Engineer: The target is a SnoaL-like domain-containing protein from Pseudomonadaceae, possibly just one domain of it: MSQALEQLQARLARLEGEASVRRLMARYMDLCDVPRDSLALQSELAELFTEDAVWEGLGARAEQSFGRHQGREAVAAFVAGYLPPAEHFALNLHFIGSESIAVEEGGEKASGQWLMQQVSTYTDGRSELFGTRLNLDFRRVGEAWQISHFRTRRLLAMPLGALAEGKA

The starting design is a 77-residue minibinder: LLSYYSPDMLLFLSLVRIAARNQWKEDNGIDSDDDSGFSVSAIEIRGNDLKVWDKDGKIILAVNFDEYAKKSKYPSI

Co-folded model of the target and the binder:
Amino acid sequence: MSQALEQLQARLARLEGEASVRRLMARYMDLCDVPRDSLALQSELAELFTEDAVWEGLGARAEQSFGRHQGREAVAAFVAGYLPPAEHFALNLHFIGSESIAVEEGGEKASGQWLMQQVSTYTDGRSELFGTRLNLDFRRVGEAWQISHFRTRRLLAMPLGALAEGKA
Amino acid sequence: LLSYYSPDMLLFLSLVRIAARNQWKEDNGIDSDDDSGFSVSAIEIRGNDLKVWDKDGKIILAVNFDEYAKKSKYPSI
Repeated sequence: MSQALEQLQARLARLEGEASVRRLMARYMDLCDVPRDSLALQSELAELFTEDAVWEGLGARAEQSFGRHQGREAVAAFVAGYLPPAEHFALNLHFIGSESIAVEEGGEKASGQWLMQQVSTYTDGRSELFGTRLNLDFRRVGEAWQISHFRTRRLLAMPLGALAEGKA
Repeated sequence: LLSYYSPDMLLFLSLVRIAARNQWKEDNGIDSDDDSGFSVSAIEIRGNDLKVWDKDGKIILAVNFDEYAKKSKYPSI
């Protein structure tokens, strides 16, 4: 009885952890998408990260690196700096897939991997397509899951031209 | 046959086709949405080189992902 109950509870905790991580990723992408009905606040981004979180952009070469940002507030400020009301994106869309989420035994840590296609149009009208590999670590803090390490590696980049204005 | 591509692959191919169409319009001085002369026969990626050909075997778009990335200085957030 108690051993079977413990095994069921452990399996449930893993499934709940996977679902929570998936919702957290969707929340991050939603906050970073442009346009949005409401502005993404820096505090909303900060809430997604652990106090000691690391965000780093990895390139194939040093000049393609996007830096390493340490600590919840530094990460949130870095990401928010590219989002409205800053005049950077006219469009910024994220499409994630090829999902693999693993919750560690004990249900307190997880890791996840995704492929992402990102379509960005800048305020000058230029559009780009990025393909990236995402590798994230997560930690459960109380009843919430938070990102403890965000790694994005650019796999490809190419121009798209004027997406919406091809008809002008 | 197209029903066997994943949604992610279909999105990628659609975006590549859009990029190729825009390059074709620029190269031919076309400033309208009339693309009756535009065609794609092949999309090829070898390493970091993307090439798109039209029905006559002419390259419409050629991109090296690493070389292009040197011009693109913004992070993927």

How does it sit?

Analyst: All the structures and binding effects here are computed, and none has been tested experimentally. The binder's first helix lays Leu11, Phe12, Leu15 and Val16 across the target's strands. Its Leu50, Val63, Phe65 and Tyr68 gather around target Met158. Its tail ends at Ile77, among target Trp55, Phe78, Tyr82 and Phe89.

Engineer: What happens with Phe12Leu/Tyr68Arg?

Analyst: Binder Phe12 rests on target Leu129 and Leu156, with a backbone hydrogen bond to Gln117. Binder Tyr68, in the second helix, hydrogen-bonds to target Glu128 and lies against it and Ala157 through Pro159. The mutant is predicted to bind much more weakly, with no reliable pose. Removing both rings probably costs nonpolar contact, but their effects can't be separated.

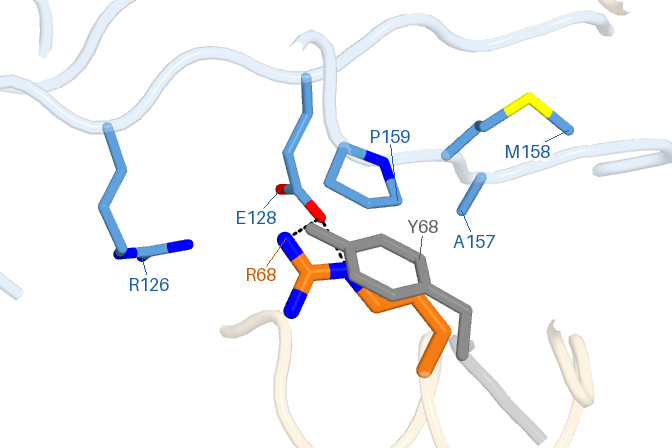
Tyr68Arg near target Glu128, Met158 and Pro159, with the old side chain gray, the new one orange and target residues blue. In every panel, a dashed line is a polar contact in that particular model; the text follows the consensus of the predictions, so the two can differ.

Engineer: And Lys25Arg?

Analyst: Binder Lys25, in the first helix, has no lasting contact with the target. Predicted binding is essentially unchanged. Arginine finds no partner either, so the starting design remains the current lead.

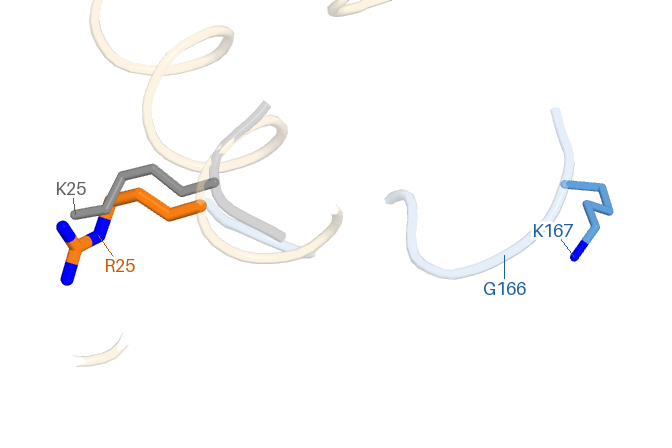
Lys25Arg with target Gly166 and Lys167.

Engineer: What about Phe12Lys/Asp33Glu?

Analyst: Binder Phe12 covers target Leu129 and Leu156, while Asp33, in a binder loop, touches target Lys167. This pair is predicted to bind far more weakly, and its placement is uncertain. A charge against those leucines seems likelier to hurt than a slightly longer acid, though neither change appears alone.

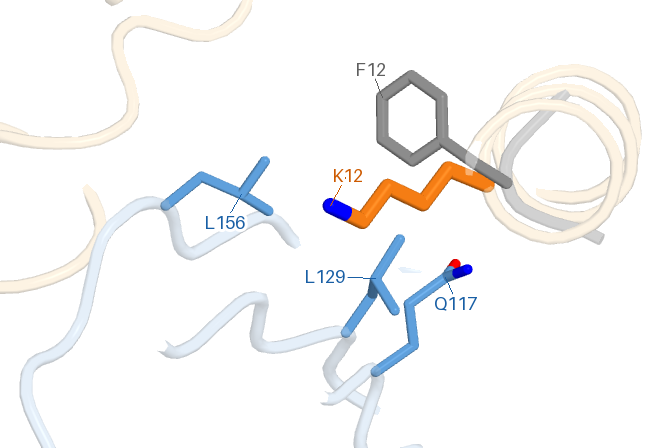
Phe12Lys, laid onto the earlier design's pose, with target Gln117, Leu129 and Leu156.

Engineer: How does Lys70Arg fare?

Analyst: Binder Lys70, in the second helix, sits near target Arg61, which is also positive. The mutant is predicted to bind about as tightly as the current lead. The new arginine touches Arg61, but the like charges remain.

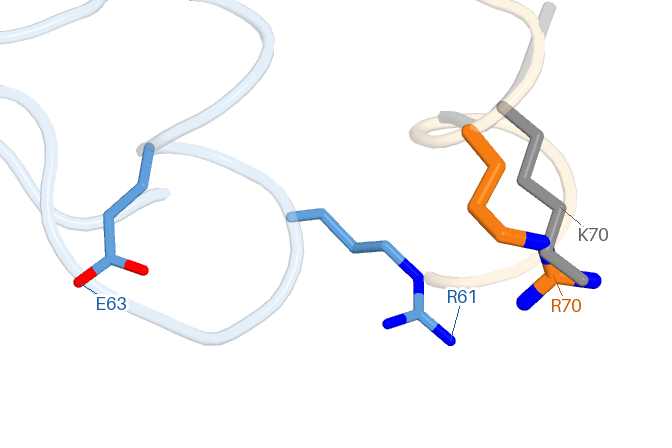
Lys70Arg with target Arg61 and Glu63.

Engineer: And reversing that charge, in Lys25Arg/Lys70Asp?

Analyst: Binder Lys25 is free of the target, and Lys70 faces target Arg61. Again, predicted binding hardly moves. Asp70 forms a salt bridge with Arg61 and a hydrogen bond to target Gln64. Binder Ile77 also shifts, gaining target Cys32, Asn92 and Gln118 but leaving Leu83. Water may compete for the new salt bridge, limiting its value. Neither change is kept.

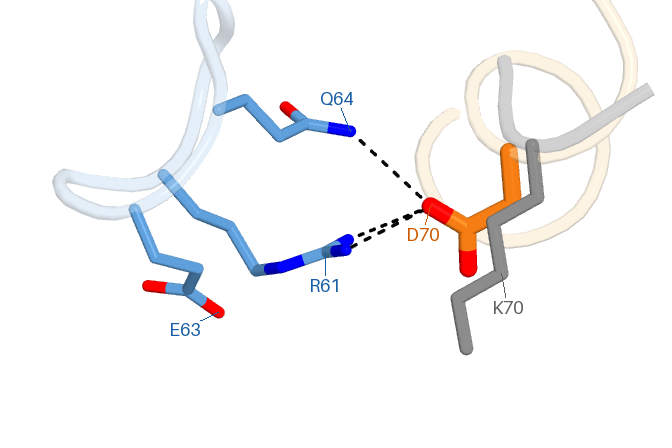
Lys70Asp with target Arg61, Glu63 and Gln64.

Engineer: What does Lys25Val/Tyr74Lys do?

Analyst: Binder Lys25 has no steady partner. Tyr74, in the binder's tail, leans on target His88 and Tyr122, and its backbone hydrogen-bonds to Arg154. The prediction shows no real difference in binding. Val25 stays clear of the target. Lys74 still reaches His88 and Tyr122, but loses the backbone bond and approaches positive Arg126, while binder Leu15 leaves target Leu160. The contacts don't explain why this costs so little.

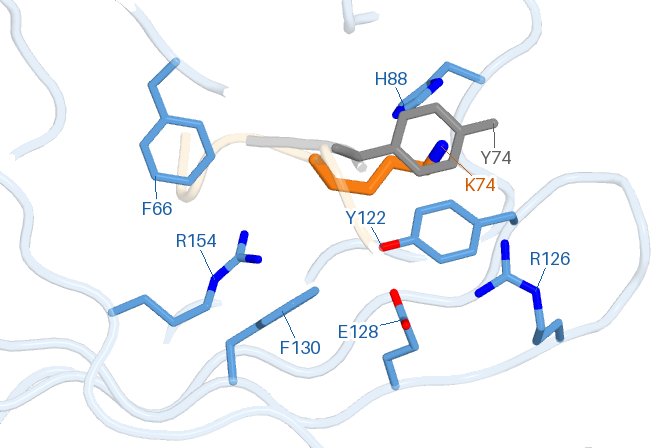
Tyr74Lys with target His88, Tyr122, Arg126 and Arg154.

Engineer: How about Arg21Ala/Ile77Leu?

Analyst: Binder Arg21, in the first helix, makes no stable contact. Ile77 nestles among target Trp55, Phe78, Val79, Tyr82, Leu83 and Phe89, with a backbone bond to Tyr28. Binding is predicted to stay about level. Ala21 makes no stable contact either, and Leu77 keeps Tyr28, Val79, Tyr82 and Phe89 while losing the rest. The pocket seems to tolerate either branched nonpolar shape.

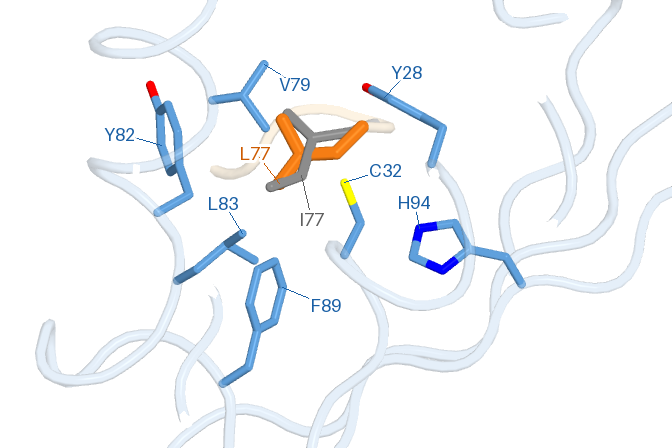
Ile77Leu with target Tyr28, Val79, Tyr82 and Phe89.

Engineer: And Tyr68Asn alone?

Analyst: Binder Tyr68 spans target Glu128 and Ala157 through Pro159. With asparagine, the design is predicted to bind more weakly. Asn68 reaches only Ala157 and Pro159. Binder Phe12, Leu50 and Val63 also lose contacts with this target strand, although Ala69 and Ser72 gain some. The long ring probably helps hold the patch together, so the starting design still leads.

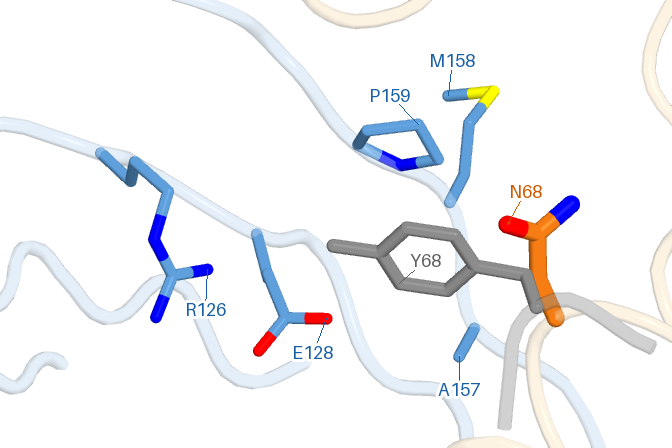
Tyr68Asn with target Glu128, Ala157, Met158 and Pro159.

Engineer: What comes of Leu61Phe/Tyr74Asp?

Analyst: Binder Leu61, in the third strand, only grazes target Met158, and Tyr74 lies against target His88 and Tyr122. The mutant is predicted to bind more tightly and becomes the current lead. Phe61 covers Met158 and Pro159, though binder Leu50 loses Met158. Asp74 hydrogen-bonds to His88 and Tyr122 and keeps the backbone bond to Arg154, but sits near negative Glu128. Either the broader nonpolar cover or the new hydrogen bonds could account for the gain.

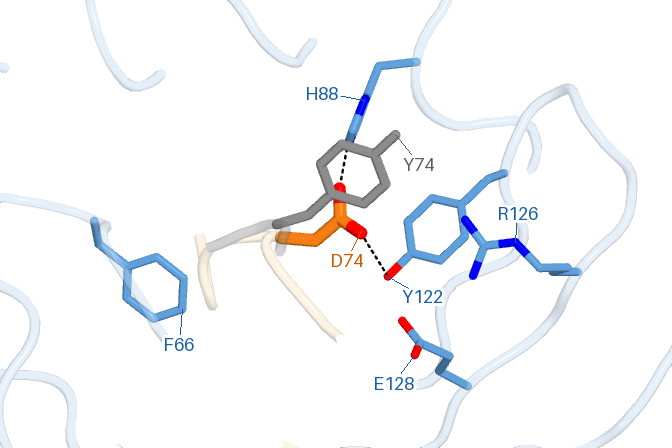
Tyr74Asp with target His88, Tyr122 and Glu128.

Engineer: From there, what about Leu15Phe/Asp74Tyr?

Analyst: Binder Leu15 touches target Val119, Leu129 and Leu160, and Asp74 has those bonds to His88 and Tyr122. Tighter binding is predicted, making this the current lead, with Phe61 retained. Phe15 trades Leu160 for target Phe95, while Tyr74 recovers its original contacts. Binder Leu50 regains Met158, and Ile77 exchanges target Leu83 for a backbone bond to Asn92. The larger ring may fill the nonpolar surface better, but removing an acid near Glu128 could also help.

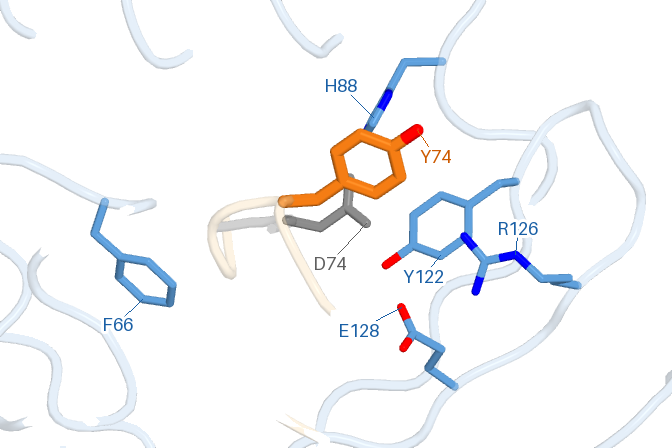
Asp74Tyr with target His88, Tyr122 and Glu128.

Engineer: How does Asp8Ser/Tyr68Trp compare?

Analyst: In the current lead, binder Asp8, in the first helix, hydrogen-bonds to target Ser98 and, through backbone, to Gln117. Tyr68 both bonds to and lies against target Glu128. This mutant is predicted to bind more weakly and is set aside. Ser8 keeps only the Gln117 bond. Trp68 still bonds to Glu128 and covers Ala157 through Pro159, but no longer rests against Glu128. Either loss could be responsible.

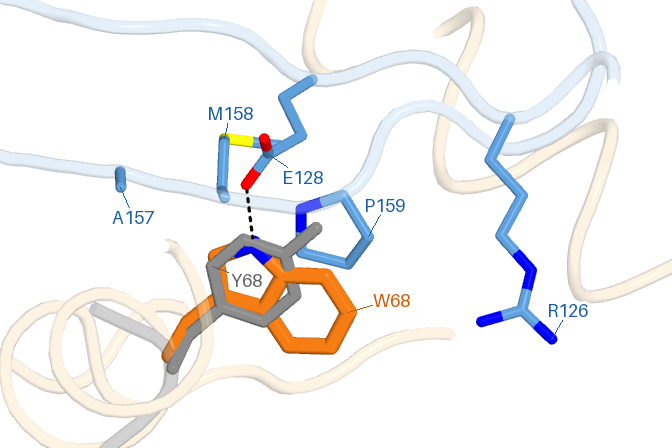
Tyr68Trp with target Glu128, Ala157, Met158 and Pro159.

Engineer: And Ser76Ala?

Analyst: Ser76, in the binder's tail, touches target Phe66 and hydrogen-bonds to Arg154. The alanine version is predicted to bind more tightly and takes over as the current lead. Ala76 merely brushes target Trp55, Met116, Gln118, Phe130, Thr132 and Thr152. Arg154 now bonds to the backbone of binder Ala69 and Ser72, while binder Val63 leaves target Met158. Perhaps a methyl suits this partly nonpolar cavity better than a hydroxyl, and frees Arg154 for other partners.

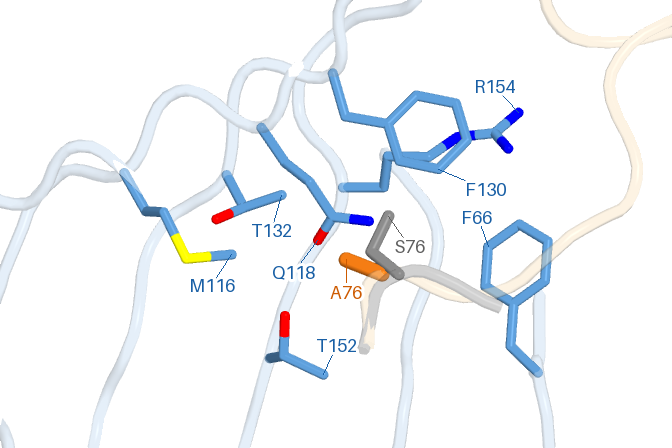
Ser76Ala with target Phe66, Met116, Phe130 and Arg154.

Engineer: What does Phe61Tyr do?

Analyst: Binder Phe61 lies over target Met158 and Pro159. The mutant is predicted to bind about equally well. Tyr61 keeps Met158 and swaps its packing against Pro159 for a hydrogen bond to that residue's backbone. It looks like an even trade, and Phe61 stays.

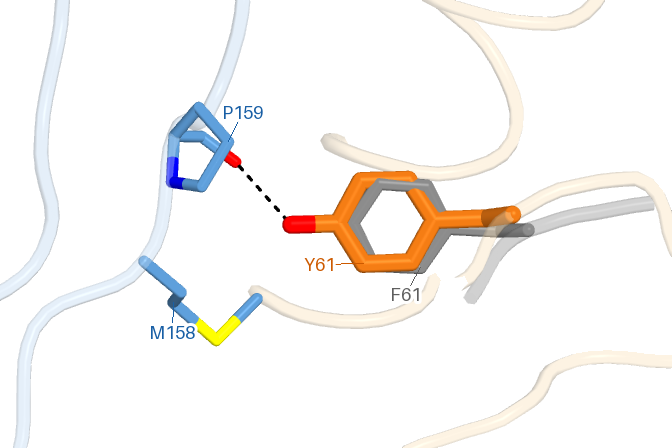
Phe61Tyr with target Met158 and Pro159.

Engineer: What about Leu11Phe/Ala76Pro?

Analyst: Binder Leu11 sits on target Phe95 and Gln117, while Ala76 only skims its cavity. Together the changes are predicted to weaken binding. Pro76 presses on target Phe66, Phe130, Thr132 and Thr152, and binder Pro75 gains Phe78. However, Phe11 loses Gln117, binder Phe15 loses Phe95, and Asp8 loses target Gly97 and the bond to Ser98's backbone. The bulkier ring may displace the helix, or proline may strain the tail. Both changes are dropped.

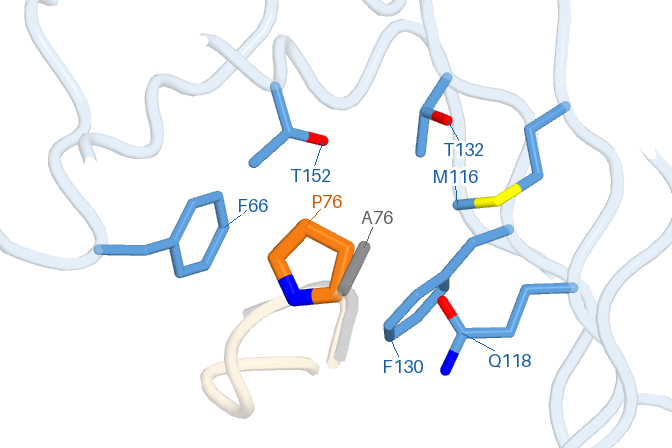
Ala76Pro with target Phe66, Phe130, Thr132 and Thr152.

Engineer: And Leu50Tyr/Ser72Leu?

Analyst: Leu50, in the binder's second strand, touches target Met158. Ser72, in the tail, hydrogen-bonds to target Glu128 and Arg154. Much weaker binding is predicted, and the mutant has no dependable pose. Leucine can't replace serine's side-chain bonds, and tyrosine may crowd the cluster around Met158, but either explanation is an inference.

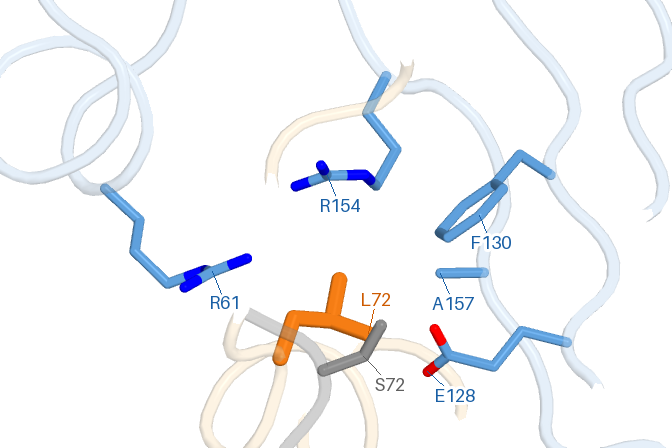
Ser72Leu with target Glu128 and Arg154.

Engineer: Which design comes out best overall?

Analyst: The one carrying Leu15Phe/Leu61Phe/Ser76Ala, with Tyr74 restored. It is predicted to bind far more tightly than the start, with a confidently modeled interface. Its sequence is: LLSYYSPDMLLFLSFVRIAARNQWKEDNGIDSDDDSGFSVSAIEIRGNDLKVWDKDGKIIFAVNFDEYAKKSKYPAI

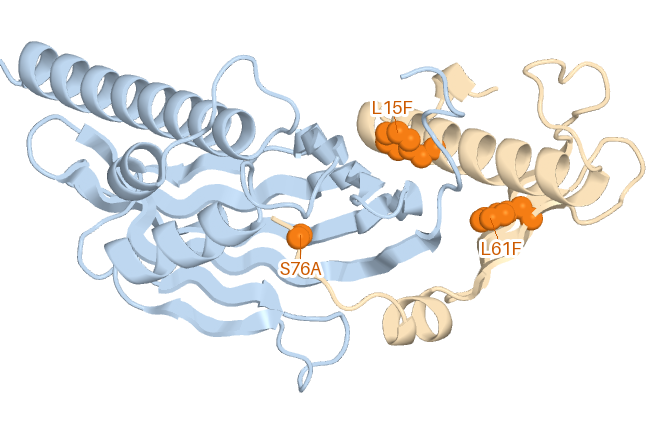
The whole final complex, with the target pale blue, the binder pale orange and side chains that differ from the start as orange spheres.

Engineer: So what does this target want from a binder?

Analyst: The predictions favor nonpolar cover for target Phe95, Val119 and Leu129, supplied by binder Leu11, Phe12 and Phe15. They also favor a cluster around target Met158, including Leu50, Phe65, Tyr68 and either phenylalanine or tyrosine at binder position 61. The tail does best with a small alanine at 76, and has a branched nonpolar residue at 77 in the target's aromatic pocket. Binder Asp8 supplies hydrogen bonds to target Ser98, and Ser72 to Glu128 and Arg154. Binder positions 21, 25, 70 and 74 appear tolerant.

The clearest thing to avoid is a short polar residue in place of Tyr68. Replacing Phe12 or Ser72, shortening Asp8, enlarging Leu11, Leu50 or Tyr68, and putting proline at 76 also look risky, though that evidence comes only from paired changes.